A leucine on one helix of the target, a flavin reductase like domain-containing protein from Pseudomonadota, offers a hydrophobic foothold among charged neighbors. An 88-residue minibinder is modelled with its third helix against this leucine and its first helix against acidic side chains nearby.

Target sequence: MASSTDLRQAFGQFGTGVAIIALQNSDNQPVGLTVNSLASVSLKPPLLSWCLDNDAQLFDDVALANRFSVNVLAADQLALSNRMAGAGSHVLQHDEFDESAHGTPLLRGALAQFDCHIHERVELGDHIMLVGGIDTARHCSQGRAPLMYFRGNYVGIEVGACNG

Starting binder sequence: GKVYVGGKKNHILERLVRKLVEAMKKAGIESLENKELRLTDKVSDYDKAIEKYKKVAEKYKNNPIVKKRAEQVVQFLQMLKDKLIASQ

The two are predicted to dock like this:
């Protein structure tokens, strides 16, 4: 019988990037939440996905949202990542984002930003998978390492090196 | 109550309706009937449901929690209706 501890350990062997999903909540406040489940889904049409725990603090705000952004984090954004993963306030400060043409908060300093509309919501066990239609995508990563997650920890990587 | 959209259970809408019913009970308001909500490919099903919950929001406008929960149900129903229309 597989325990949830065993599953988390096994999934933890799959190193991921880290992203913050940003959106306007039902009170029109910009909020963010940290995820490591971002996946590229399709190029035609341009789609991505990420998963939200049914018990997430922001579940209803996400379920009712028309739009969200996906903000791929740099290694120097670890503190923001921790804050948006925690139980406290998820409200973004004025100096942490810019507003897109569609009214979506876009995180300053992110390596990439995807401004999305909701394409589909898929109910899957104890999560929902959000499929976003990508309206715009932007990247600016020169010289900055990504924030990575591996075995339950934030880790760094060296860009360009792979020695077998 | 259970909620069906196009013959499939919709747990998000069911959750939103359940939260409305719980808020009404907490406020001492007689809860909505525990009836099944079934939305088909007919826009009129969505219009009827939207009207029902708009009436709840207006009737209890002086209770902020109940009003907000009813408006959330309406908002999600509107999103489902818009998706149905776009698919036709």

The leucine is target Leu64, and binder Gln72, Gln75, Phe76 and Met79 gather around it. Binder Arg15, Lys19 and Arg69 form salt bridges with target Asp60. Binder His11 and Ile12 hydrogen-bond to target Glu123, and Ile12 also rests against target Arg121 and Ile128.

Nothing here is measured: the structures are computed, and each effect on binding reflects how a prediction rates the interface. Every step alters the running best, initially the starting binder, and is compared with it.

## Step 1: Arg15 and Met79

Changing binder arginine 15 to isoleucine and methionine 79 to glutamate is predicted to impair binding severely. No reliable bound arrangement emerges, so any explanation rests on the old contacts. Arg15 pairs with target Asp60, lies against Phe59 and hydrogen-bonds to the Asn54 backbone, and isoleucine cannot supply those polar interactions. Glutamate would also bring a charge beside target Leu64, so either substitution could be responsible.

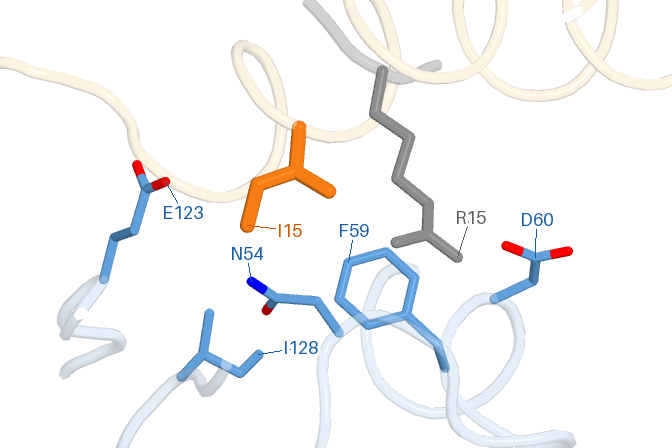
Binder arginine 15 to isoleucine near target Asn54, Phe59 and Asp60, with the old side chain gray, the new one orange and target residues blue. Each close-up shows one of several predicted models, with close polar atoms joined by dashes; only those that persist from model to model count as bonds in the text.

## Step 2: Ile65 and Phe76

With isoleucine 65 to glutamate and phenylalanine 76 to methionine, both in binder helix 3, the design is comparable by the score and is not adopted. Position 65 makes no lasting target contact in either form. Met76 leans on target Leu64 as the ring does, suggesting that a flexible hydrophobic side chain can serve here.

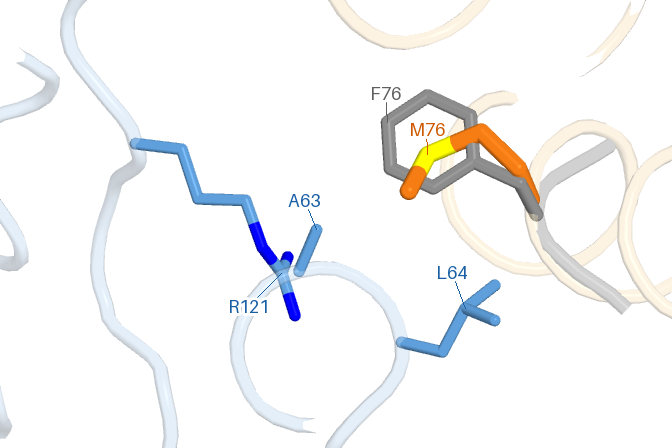
Binder phenylalanine 76 to methionine, with target Ala63, Leu64 and Arg121.

## Step 3: Gln75 and Phe76

The binder carrying glutamine 75 to asparagine and phenylalanine 76 to leucine underperforms badly in silico. Both original residues touch target Leu64, and Gln75 also hydrogen-bonds to its backbone. Asparagine may be too short for that bond, and leucine may fill the space poorly, but the variant's placement is too uncertain to tell.

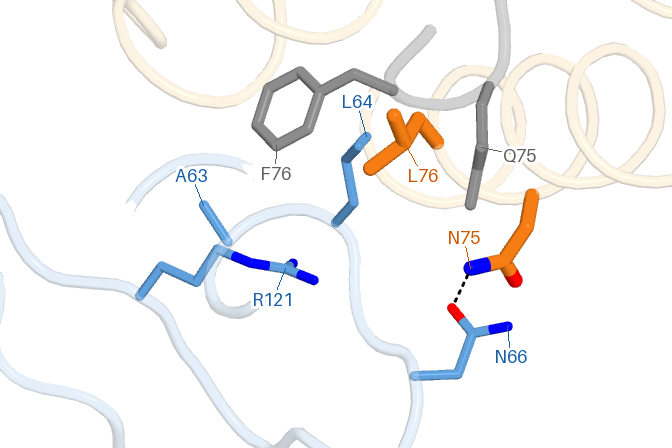
Binder glutamine 75 to asparagine and phenylalanine 76 to leucine, near target Leu64, Asn66 and Arg121.

## Step 4: Lys68 and Gln72

Together, lysine 68 to histidine and glutamine 72 to tryptophan are predicted to diminish binding. In binder helix 3, Lys68 grazes target Ser26 and Asp27, while Gln72 sits against Leu64. Tryptophan might crowd this edge, although there is no dependable model of the new complex to check.

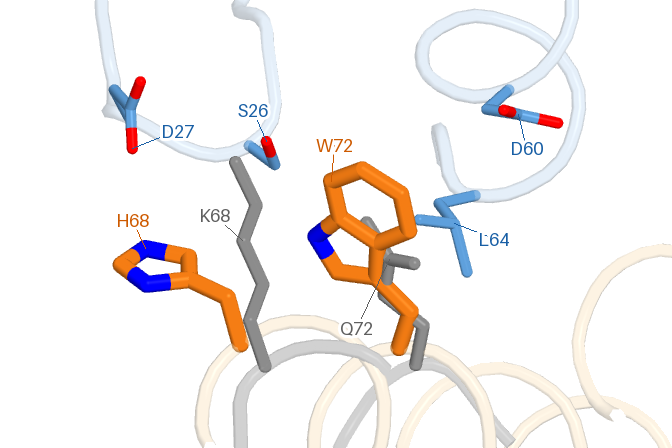
Binder lysine 68 to histidine and glutamine 72 to tryptophan, with target Ser26, Asp27, Asp60 and Leu64.

## Step 5: Arg15 and Lys83

Changing binder arginine 15 to glycine and lysine 83 to leucine gives a design that is inferior by the score. Its position on the target is unresolved. Glycine removes the side chain that reaches target Asn54, Phe59 and Asp60, and it tends to loosen helices. Lys83 only brushes target His119 and Glu120, making the arginine the likelier loss, though the effects are not separated.

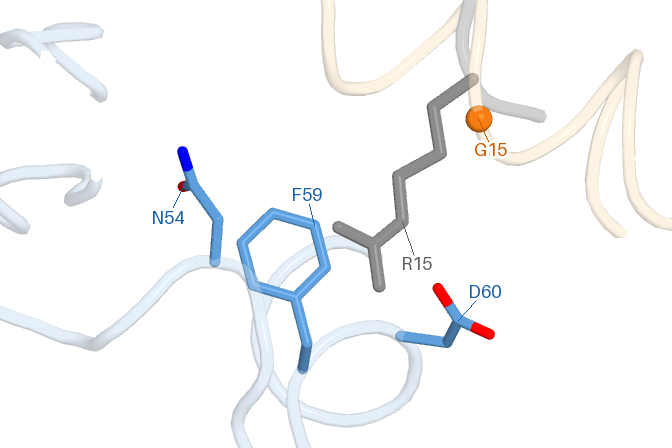
Binder arginine 15 to glycine beside target Asn54, Phe59 and Asp60.

## Step 6: Lys9 and Met79

The combination of lysine 9 to arginine and methionine 79 to isoleucine is predicted to improve binding. Binder position 9, in a loop, skims target Glu123 with either side chain. In helix 3, Ile79 keeps the contact with target Leu64 and adds Arg121, while elsewhere binder Ile12 loses its backbone hydrogen bond to Glu123.

A branched hydrophobic residue may fit well between a leucine and the nonpolar stem of an arginine, although neither substitution is tested alone. Both are carried forward in the new running best.

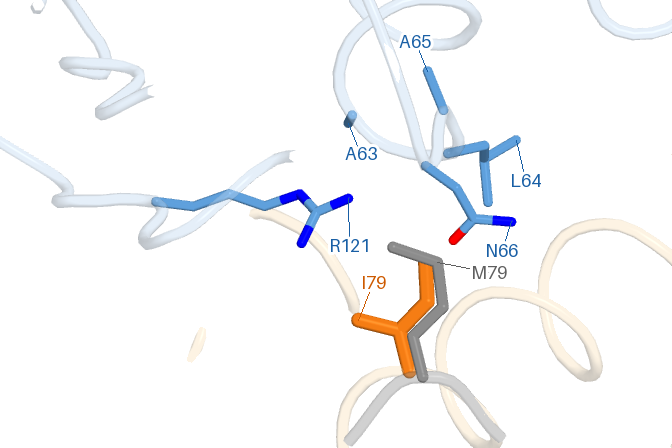
Binder methionine 79 to isoleucine, with target Leu64, Arg121 and nearby residues.

## Step 7: Asn10 and His11

Binder asparagine 10 to aspartate, paired with histidine 11 to arginine, is predicted to diminish binding sharply. His11 lies against target Glu123 and hydrogen-bonds to it, while the loop residue Asn10 touches it lightly. The variant cannot be placed with confidence, but aspartate could repel the glutamate, and arginine may lack the geometry of histidine despite its attractive charge.

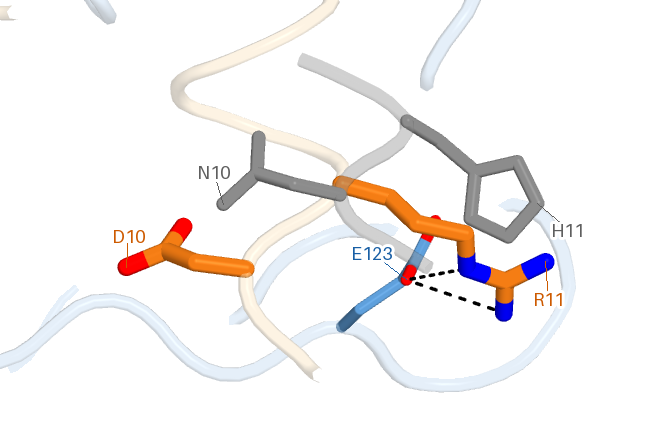
Binder asparagine 10 to aspartate and histidine 11 to arginine, beside target Glu123.

## Step 8: Lys19 and Lys83

With lysine 19 to phenylalanine and lysine 83 to serine, the binder is far inferior by the score. In the running best, these lysines form salt bridges with target Asp60 and Glu120, respectively. Phe19 hardly reaches Asp60, and Ser83 has no persistent partner. Lost charge pairing probably outweighs the return of the backbone bond between binder Ile12 and target Glu123.

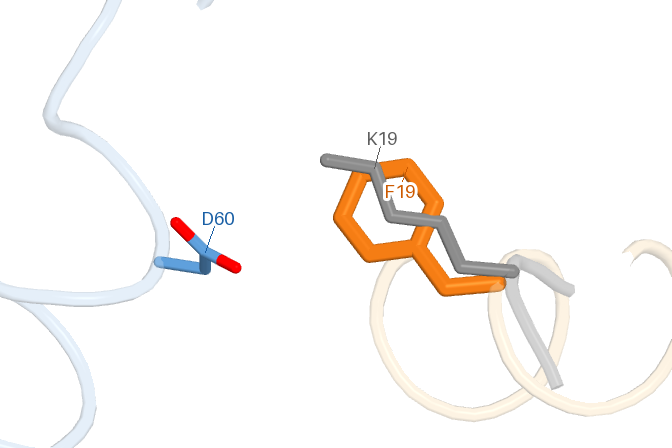
Binder lysine 19 to phenylalanine next to target Asp60.

## Step 9: Gln72 and Gln75

Changing binder glutamine 72 to phenylalanine and glutamine 75 to phenylalanine is predicted to impair binding greatly. Both glutamines flank target Leu64, but a phenyl ring cannot reproduce the hydrogen bond from Gln75 to its backbone. That loss or the added bulk may matter, though the prediction settles on no trustworthy arrangement.

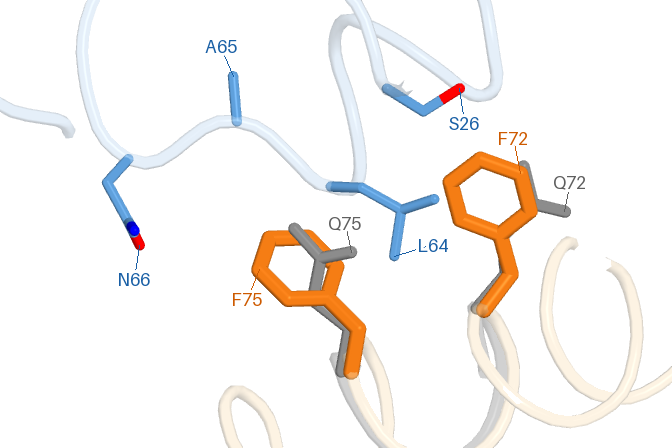
Binder glutamine 72 to phenylalanine and glutamine 75 to phenylalanine, overlaid on the earlier design's pose near target Ser26, Leu64, Ala65 and Asn66.

## Step 10: Lys8 and Phe76

The variant with lysine 8 to glutamate and phenylalanine 76 to tyrosine underperforms in silico. Binder loop position 8 has no stable target contact before or after. Tyr76 meets target Leu64 and Arg121 just as Phe76 now does, and binder Ile12 regains its backbone bond to target Glu123. These contacts do not explain the decline.

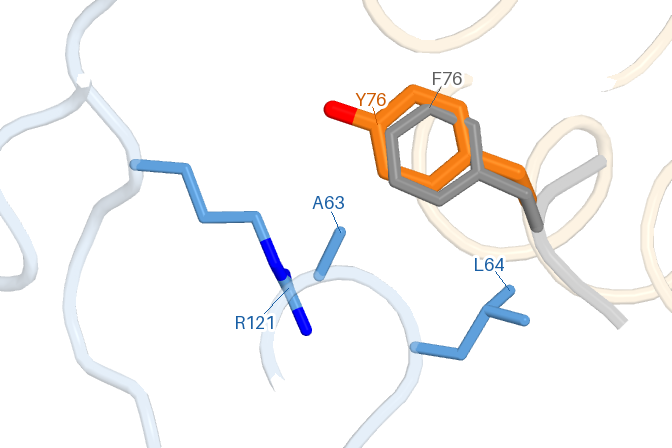
Binder phenylalanine 76 to tyrosine, with target Ala63, Leu64 and Arg121.

## Step 11: Leu16 and Glu36

Changing binder leucine 16 to phenylalanine and glutamate 36 to aspartate is predicted to boost binding greatly. From helix 1, Leu16 only just reaches target Asp60 and Leu64, whereas Phe16 settles against both and against Ala63. The larger, flat ring plausibly fills space that leucine leaves open along the target helix.

Binder loop position 36 makes no regular contact either way, so the ring is the likelier contributor, though it is not tested separately. A salt bridge from binder Lys68 to target Asp27 disappears. Both substitutions join the running best.

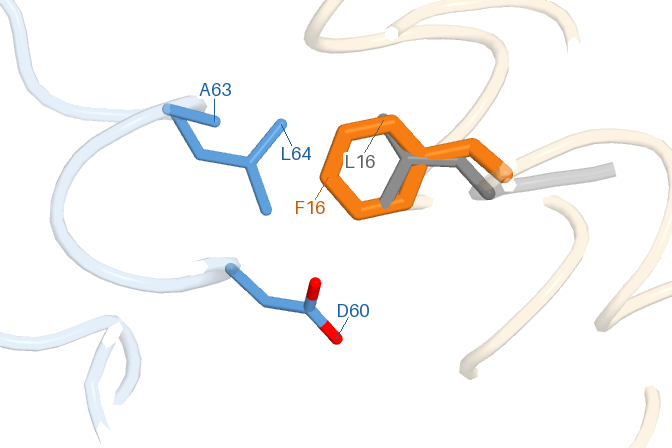
Binder leucine 16 to phenylalanine, with target Asp60, Ala63 and Leu64.

## Step 12: His11 and Phe76

The binder with histidine 11 to asparagine and phenylalanine 76 to aspartate underperforms by a wide margin in silico. Asn11 keeps the packing and backbone bond with target Glu123 but loses histidine's additional hydrogen bond. Asp76 trades packing against target Leu64 and Arg121 for a salt bridge with Arg121.

The binder also shifts. Its Arg15 releases the target Asn54 backbone, and its Phe16 moves from target Asp60 and Ala63 to Arg121. New hydrogen bonds from binder Ile12 to target Glu123 and from binder Lys68 to target Ser26 apparently cannot compensate.

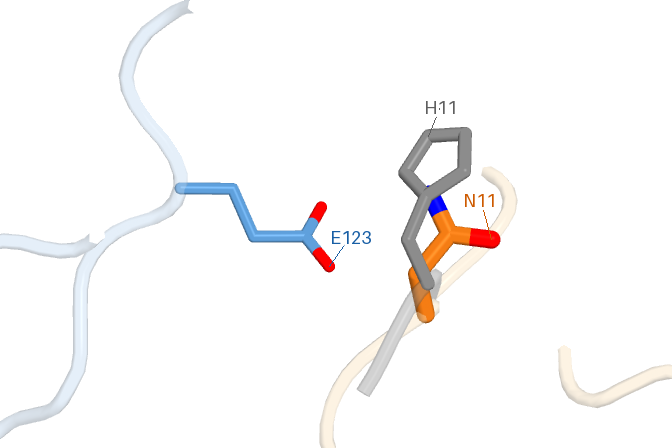
Binder histidine 11 to asparagine beside target Glu123.

## Step 13: Arg15 and Phe76

Combining arginine 15 to asparagine with phenylalanine 76 to tyrosine is predicted to diminish binding steeply. The short, neutral Asn15 of the binder keeps none of arginine's contacts with target Asn54, Phe59 and Asp60. Binder Tyr76 retains target Leu64 and Arg121 and adds Ala63. This points toward position 15, although tyrosine also accompanies the decline in step 10.

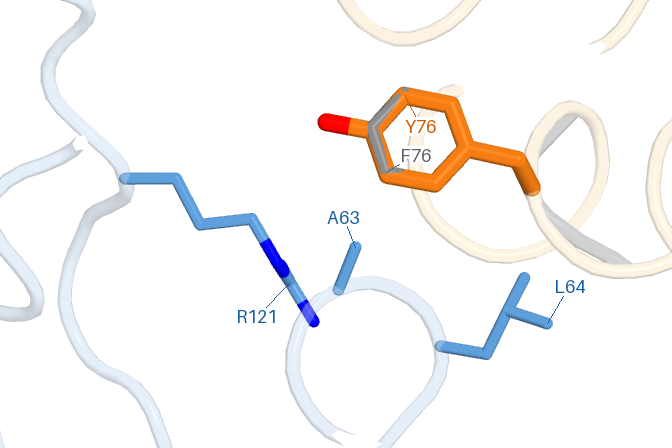
Binder phenylalanine 76 to tyrosine among target Ala63, Leu64 and Arg121.

## Step 14: Arg15 and Phe16

Arginine 15 to tryptophan and phenylalanine 16 to isoleucine leave the binder greatly inferior by the score. No convincing complex is predicted. Tryptophan cannot form the salt bridge with target Asp60, and isoleucine probably covers Ala63 and Leu64 less fully than the ring, so both may loosen the hold of helix 1.

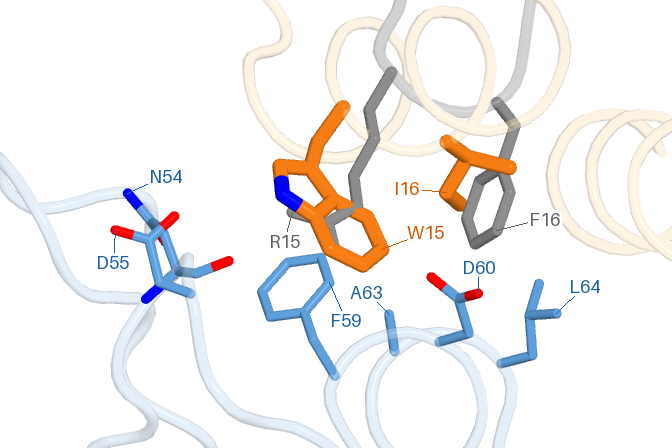
Binder arginine 15 to tryptophan and phenylalanine 16 to isoleucine, near target Asn54, Phe59, Asp60, Ala63 and Leu64.

## Step 15: Asn10 and Tyr53

Changing binder asparagine 10 to serine and tyrosine 53 to phenylalanine is predicted to impair binding heavily. Position 10 still grazes target Glu123, and position 53, in helix 2, has no consistent target contact in either form. Binder Lys83 loses its salt bridge to target Glu120, while binder Ile12 recovers its backbone bond to Glu123. Such modest differences leave the size of the drop unexplained.

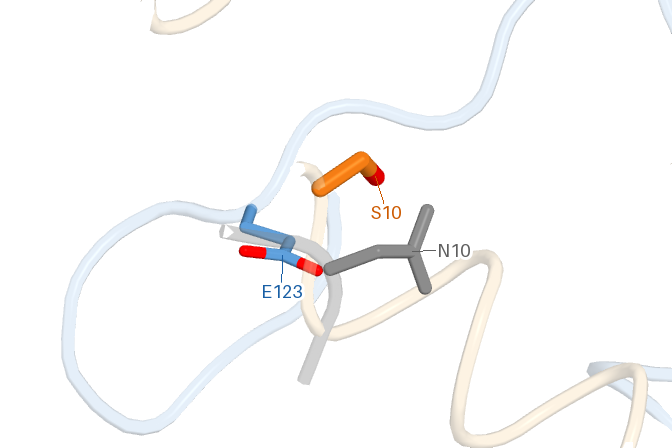
Binder asparagine 10 to serine near target Glu123.

## Step 16: Arg15 and Gln72

With arginine 15 to lysine and glutamine 72 to phenylalanine, the binder underperforms in silico. Lys15 preserves the contacts with target Asn54 and Phe59 but not the Asp60 salt bridge, suggesting that arginine's shape matters alongside its charge. Binder Phe72 touches target Ser26, Asp60 and Leu64, yet binder Gln75 loses its hold on Leu64 and binder Phe76 leaves target Arg121. The ring may gain its contacts at its neighbors' expense.

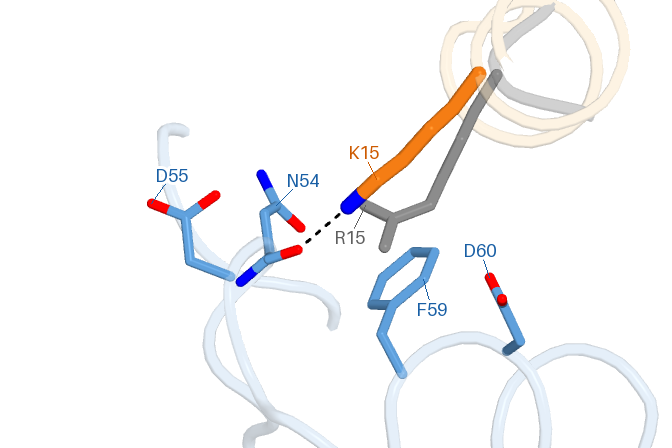
Binder arginine 15 to lysine, with target Asn54, Asp55, Phe59 and Asp60.

## Step 17: Phe16 and Phe76

Binder phenylalanine 16 to tryptophan and phenylalanine 76 to histidine are together predicted to diminish binding drastically. The original rings approach target Leu64 from different helices. Tryptophan may be too large and histidine too polar, but the variant's placement is too doubtful to distinguish these ideas.

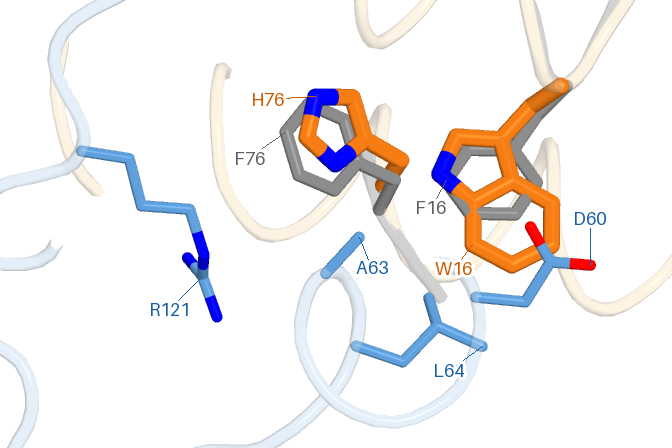
Binder phenylalanine 16 to tryptophan and phenylalanine 76 to histidine, with target Asp60, Ala63, Leu64 and Arg121.

## What the predictions favor

The overall best is the design from step 11, which carries lysine 9 to arginine, leucine 16 to phenylalanine, glutamate 36 to aspartate and methionine 79 to isoleucine. It far outperforms the start in silico, and its interface is predicted with confidence.

Final binder sequence: GKVYVGGKRNHILERFVRKLVEAMKKAGIESLENKDLRLTDKVSDYDKAIEKYKKVAEKYKNNPIVKKRAEQVVQFLQILKDKLIASQ

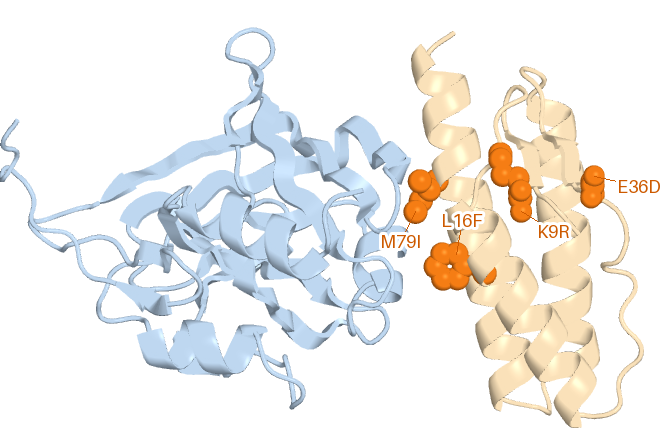
The whole final complex, with the target pale blue, the binder pale orange and side chains that differ from the start as orange spheres.

Because the substitutions come in pairs, preferences at single positions are inferences. Around target Leu64, the predictions favor a fitted hydrophobic surface: binder Phe16 reaching toward target Ala63, and binder Phe76 and Ile79 toward target Arg121. Methionine appears tolerable at position 76, at least in the starting design. Glutamines at binder positions 72 and 75 suit the rim, where Gln75 bonds to the target backbone.

Beyond that patch, they favor specific polar partners: binder Arg15 and Lys19 for target Asp60, binder Lys83 for target Glu120, and binder His11 for target Glu123, with the hydrophobic Ile12 packed alongside. They disfavor designs that replace Arg15, even with lysine, remove both lysines, add aromatic bulk at positions 72 and 75, or put a polar or charged group at position 76.